Designing a minibinder against a Rieske domain-containing protein from Bacilli

The surface covered by this binder on its target, a Rieske domain-containing protein from Bacilli, is a patch of strands and loops that mixes hydrophobic and charged side chains. The 84-residue starting design lay across it using its second and third helices.

Target sequence: MTKIFATKKSKLIPRVGRLITVDGKNIAIFQTTSGSIHALADYCPLTEAPILEGIVSGDFLYEPMREYKISLVTGEIQEPDEGQVTVYPVELSGEDIYLEV

Starting binder: GMSRPELLAYVERKLKIVVAAYMAGVAELEKAGKATQEAKDEVFIKLMWPLNREVMGEVLTQSEKGDLLQHMVARFDELLAAAQ

A model of the two together, with the target as the first chain:
Amino acid sequence: MTKIFATKKSKLIPRVGRLITVDGKNIAIFQTTSGSIHALADYCPLTEAPILEGIVSGDFLYEPMREYKISLVTGEIQEPDEGQVTVYPVELSGEDIYLEV
Amino acid sequence: GMSRPELLAYVERKLKIVVAAYMAGVAELEKAGKATQEAKDEVFIKLMWPLNREVMGEVLTQSEKGDLLQHMVARFDELLAAAQ
């Protein structure tokens, strides 16, 4: 488990993702309108495609290809669908956002 | 294809239309007593999705898509605030 600097909180726009790349892995960081911050792999197993372009509502992401509903908290694709998107732990230290990859 | 300045100008024109449509959709929800945050979010998603698909063509890298997406939503928020 490696803690890395990802981005500044001021760089996040609520409801949409910000991309970072770590060791060739694309990770999408989302901020909800309530202010919570979530980091997910930029990959949905059901579509085999990125999720970065998805739009956040509440604690959920609606992914861009099939509009699968993905929990930002758990990474679980909601019923009636099944699947898991990898979630990375997030730590906020002042304005600095760190990920545990 | 479109240059980056032309793309951004196009996006700006379309966002003004999207903001107006969003305000109209929310006003209808308010009139019906159904303007929950979830319902407003649905209006936003349904209006923004076609624009996102139109401008996020194959010519953009994933990083460029990310930058454009952030720009579009920030500008949407600014335009909405200015119109209220």

All structures here were computed, and every verdict reflects a prediction about the interface, not a binding measurement. Edits always refer to binder residues, and each mutant was built from and compared with the best design so far, called the reference.

1. I45→N + W49→K changed two helix 2 residues: I45 had rested on target I55 and Y62, and W49 on target I55, E63 and P64. The pair was predicted to be damaging. N45 kept only I55, while K49 traded the ring's packing for a salt bridge to target E67, probably poor compensation for the lost hydrophobic cover.

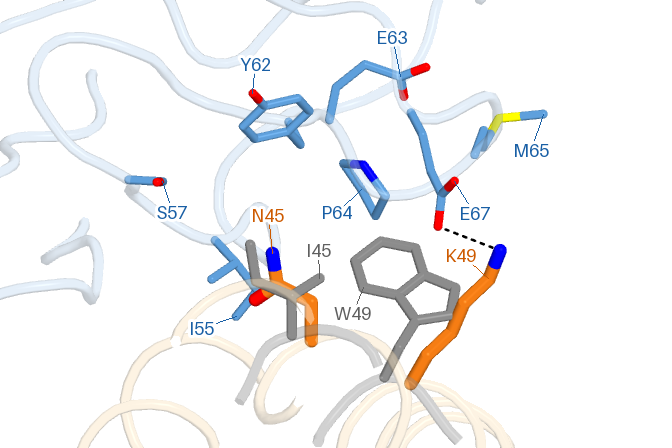
I45→N + W49→K near target I55, Y62, P64 and E67, with old side chains gray, new ones orange and target residues blue. The close-ups each come from a single predicted structure, whose polar contacts are dashed; the discussion ignores those that don't recur across predictions.

2. W49→F put a smaller ring where tryptophan had met target I55, E63 and P64. This was predicted to be strongly advantageous and became the reference. F49 kept those partners and added target G54, Y62 and E67, suggesting that the compact ring seated better.

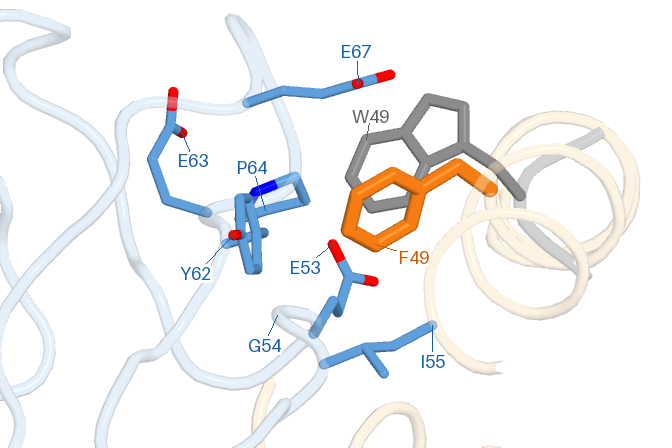
W49→F among target G54, I55, Y62, E63, P64 and E67.

3. F44→Y + L69→K altered a ring lying against target R15 and I55, and a helix 3 leucine touching target V16 and E53. The prediction was strongly damaging. Y44 lost R15, and K69 gave up its packing for hydrogen bonds to the backbone of target E53 and G54. Binder M56 and Q62 also lost contacts. Burying a charge at 69 may have been costly, though neither edit was tested alone.

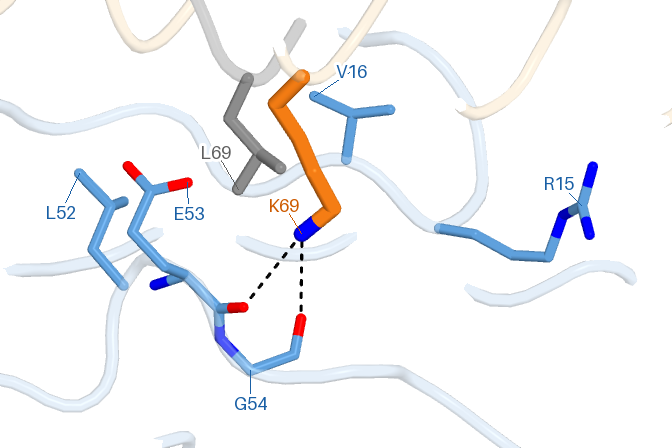
L69→K beside target V16, E53 and G54.

4. E38→N removed a charge from a helix 2 residue that only grazed target S57. It was predicted to be tolerated, with no real change, and was not kept. N38 remained just as peripheral, which probably explains the indifference.

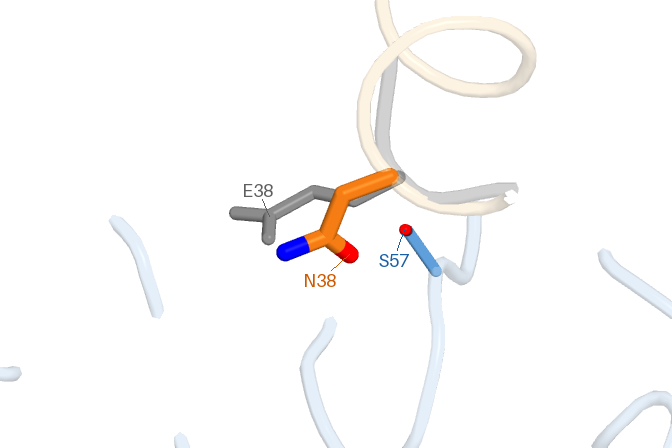
E38→N near target S57.

5. L69→R + F76→R placed two arginines on helix 3, where L69 had covered target V16 and E53 and F76 had brushed target R15. Together they were predicted to be strongly damaging. The binder could no longer be placed reliably, so new contacts were unknown. Charge beside V16 and repulsion from R15 are both plausible causes.

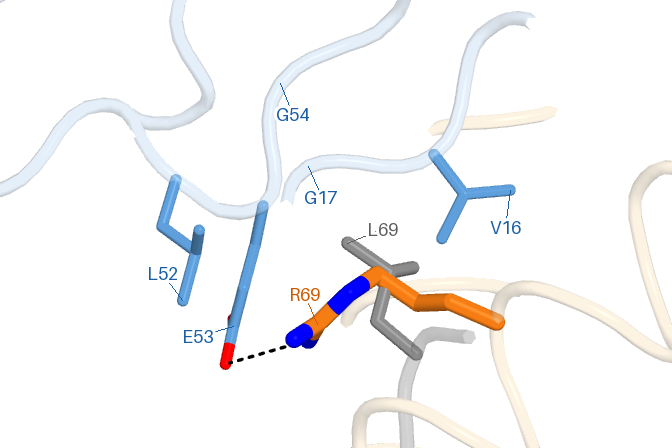
L69→R with target V16, L52 and E53.

6. D41→T + I45→V changed the helix 2 aspartate hydrogen-bonded to target S57 and shortened the isoleucine on target I55 and Y62. The mutant was predicted to be strongly damaging. T41 kept the hydrogen bond and reached Y62, but V45 lost Y62, and binder R53 and V73 each lost an interaction. Valine may have been too short, although threonine could share the blame.

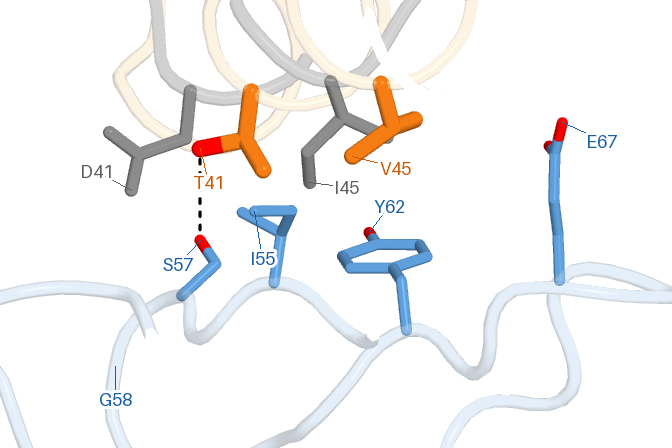
D41→T + I45→V against target I55, S57 and Y62.

7. I45→R + D77→E lengthened both the residue on target I55 and Y62 and the helix 3 acid paired with target R15. Predicted to be tolerated but no improvement, the pair left the reference unchanged. Those contacts all survived. Arginine's long aliphatic stem presumably stood in for isoleucine, reaching Y62 where asparagine and valine had not.

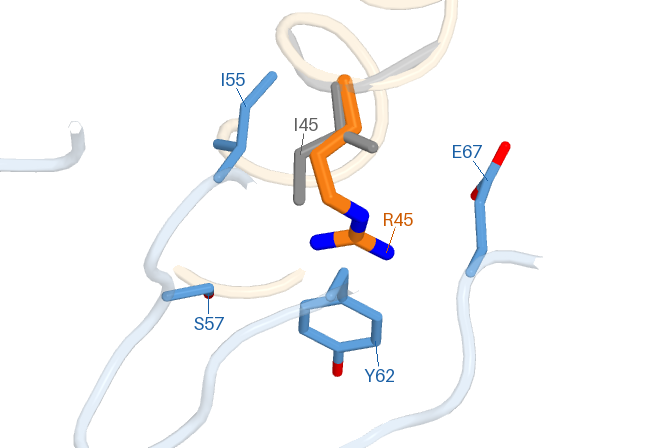
I45→R next to target I55 and Y62.

8. R53→I + V73→M replaced a helix 2 arginine that had bonded to the backbone of target P64 and paired with target E67, plus a helix 3 valine on target I13 and V16. The result was predicted to be strongly damaging. I53 merely leaned on P64, with both polar interactions gone, a likely source of the penalty. M73 kept valine's partners, although binder L69 lost target V16.

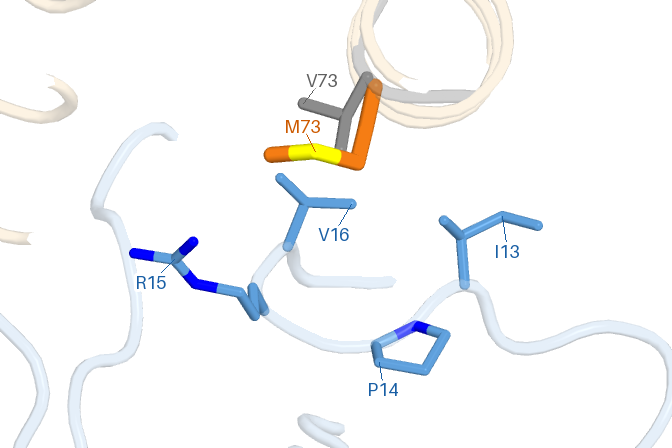
V73→M beside target I13 and V16.

9. R53→W + V73→M revisited the arginine at target P64 and E67 and the valine at target I13 and V16. This combination was predicted to be tolerated, roughly level with the reference, and was not adopted. W53 kept the backbone hydrogen bond and touched target M65, while binder D67 gained a salt bridge to target R18. Only position 53 distinguished this mutant from the previous one, suggesting that a large hydrogen-bond donor mattered more there than charge.

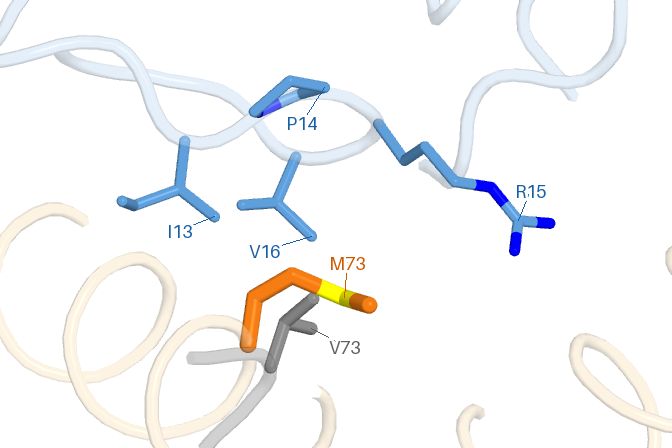
V73→M along the target loop from I13 to V16.

10. P5→A + E58→Q changed residues in helices 1 and 2 that had no lasting contact with the target. The pair was predicted to be tolerated, making little difference, and was dropped. Neither replacement engaged the target, consistent with positions outside the interface.

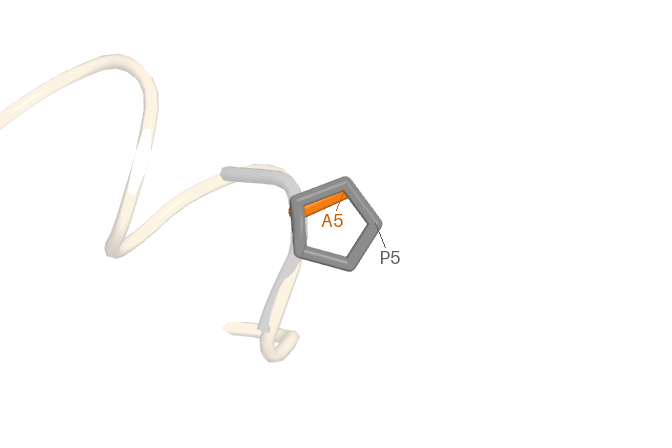
P5→A, with no target residue near enough to draw.

11. F49→H + Q70→Y altered the ring seated among target G54, I55, Y62, E63, P64 and E67, and a helix 3 glutamine on target I13 and R18. The edits were predicted to be strongly damaging. Y70 kept both partners. H49 hydrogen-bonded to E67 and the Y62 backbone but lost G54 and E63, so polar bonds may have been a poor substitute for snug nonpolar packing.

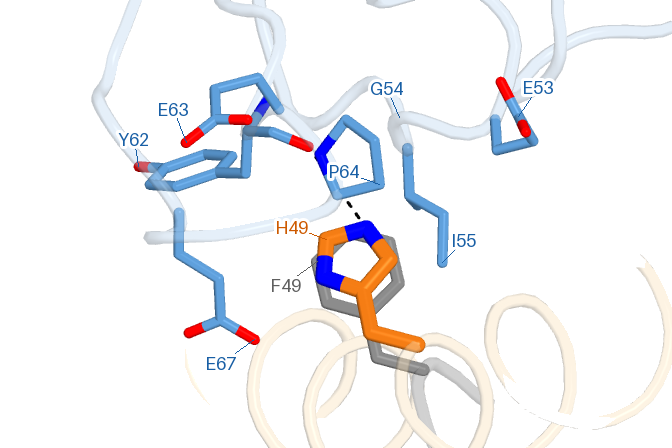
F49→H among target I55, Y62, P64 and E67.

12. F49→I + G66→Y removed that same ring from the target patch around I55 and P64, and enlarged a helix 3 glycine that had skimmed target G17 and L52. The prediction was strongly damaging, and no trustworthy binding arrangement emerged. Isoleucine may have filled the ring's site badly, or tyrosine may have had no room.

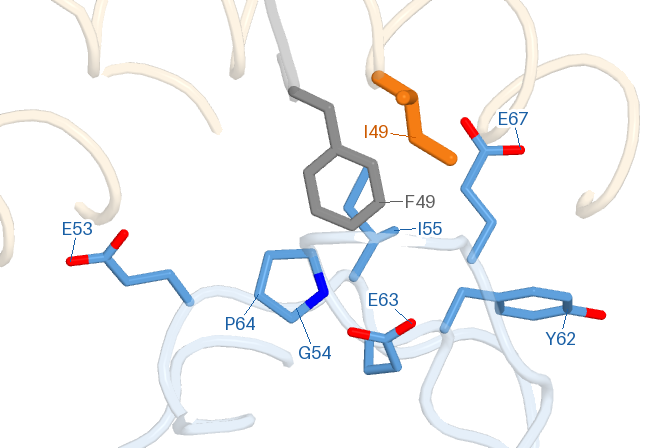
F49→I with target I55, Y62 and P64.

13. E42→M + S63→Q changed a helix 2 glutamate with no consistent target partner and a helix 3 serine that scarcely reached target L19. This pair was predicted to be advantageous and was carried forward. M42 lay against target Y62 and Q63 against L19, although binder R53 lost its salt bridge. The added packing at the edges probably helped, but the two contributions were not separated.

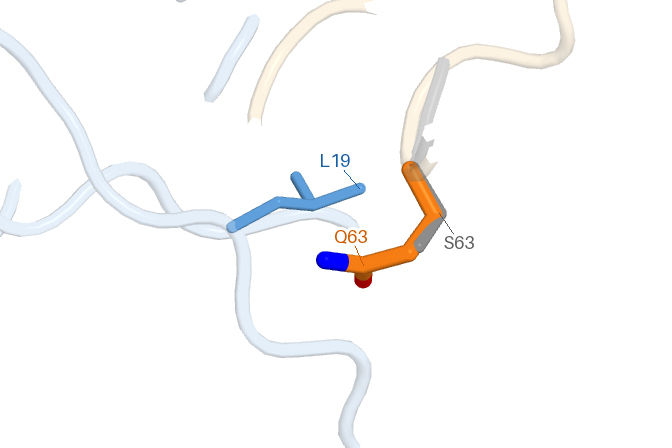
S63→Q next to target L19.

14. I45→Y + G66→M added bulk at the isoleucine on target I55 and Y62 and at the glycine just within reach of target G17 and L52. The mutant was predicted to be strongly damaging. Its placement was too uncertain to read contacts from. Both mutants that enlarged G66 ended this way, hinting at crowding, though each carried another edit.

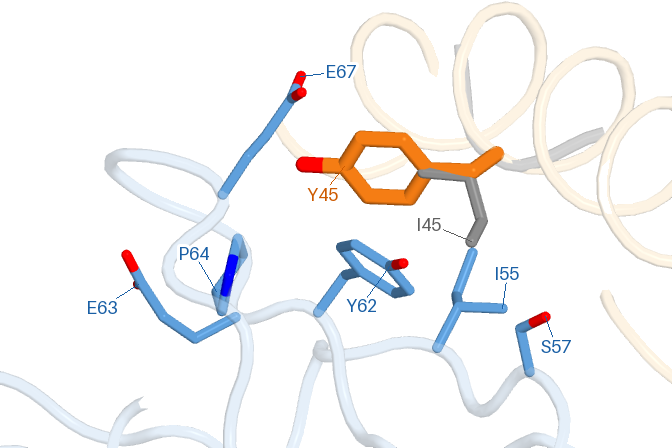
I45→Y laid onto the earlier design's pose, near target I55 and Y62.

15. F44→Y + F49→D changed the rings resting on target R15 and I55 and on the target patch around I55 and P64. These edits were predicted to be damaging. Y44 kept both partners this time. D49 touched P64 and bonded to the backbone of target M65, but shed most of the ring's packing and sat near target E53 and E63, where like charges probably repelled.

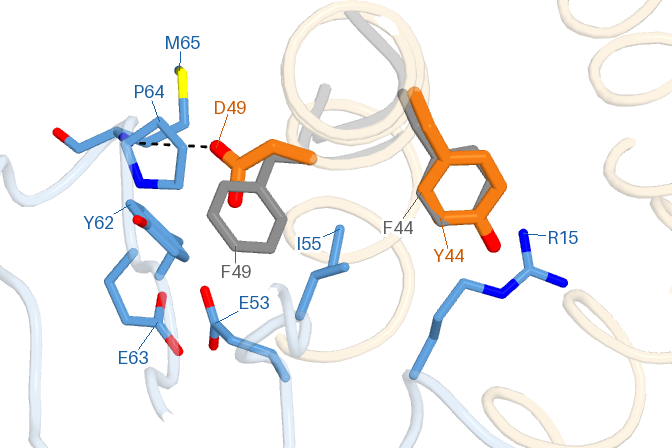
F44→Y + F49→D near target R15, E53, I55, E63 and M65.

16. M56→R + L60→P replaced a helix 2 methionine lying against target E53 and a loop leucine with no stable target contact. Predicted to be advantageous, the mutant became the reference. R56 kept the packing and added a salt bridge to E53, which also gained a hydrogen bond from binder N52. Charge pairing is the likely reason, although P60, still off the interface, might have helped by stiffening the loop.

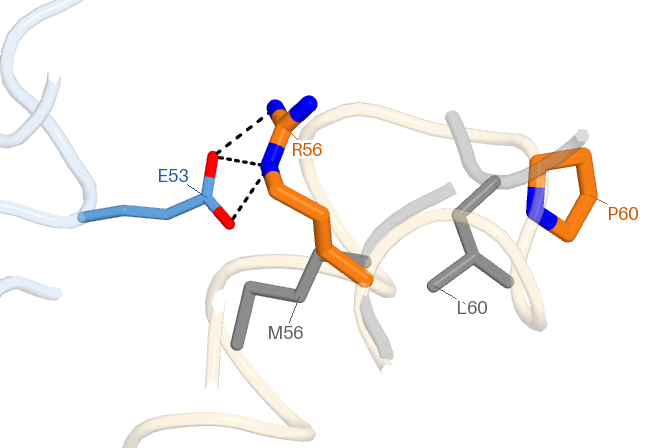
M56→R + L60→P with target E53.

The best design overall was mutant 16, carrying W49→F + E42→M + S63→Q + M56→R + L60→P. Together these edits were predicted to be strongly advantageous over the start, and the interface was modelled with confidence.

Final binder: GMSRPELLAYVERKLKIVVAAYMAGVAELEKAGKATQEAKDMVFIKLMFPLNREVRGEVPTQQEKGDLLQHMVARFDELLAAAQ

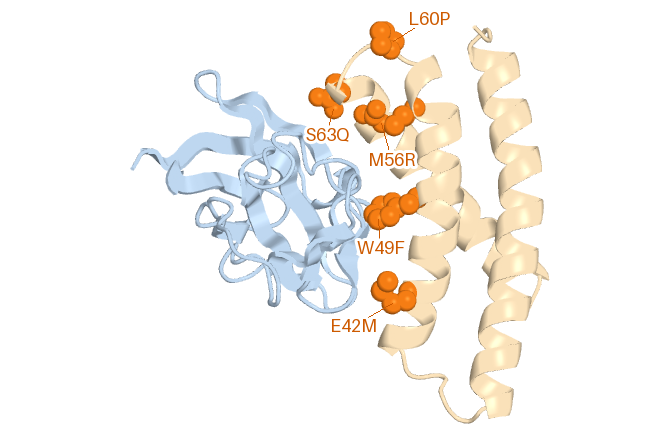
The final complex, with the target pale blue, the binder pale orange and side chains that differ from the start as orange spheres.

The predictions favor a hydrophobic centre over target I55, Y62 and P64, supplied by binder F44, F49 and a residue at 45 long enough to reach Y62. Phenylalanine was the best residue tried at 49, and the only advantageous edit tested alone. On helix 3, they favor nonpolar L69 and V73 over target V16, while binder M42 and Q63 extend the packing to target Y62 and L19.

Around that centre, the models favor matched polar partners: binder D41 for target S57, Q62 for target D42, an acid at 77 for target R15, arginine at 56 for target E53, and a hydrogen-bond donor at 53 for the backbone of target P64. The choices to avoid, all inferred from paired edits, are polar or non-aromatic residues at binder position 49, short side chains at 45, isoleucine at 53, positive charge at 69 and bulk at 66.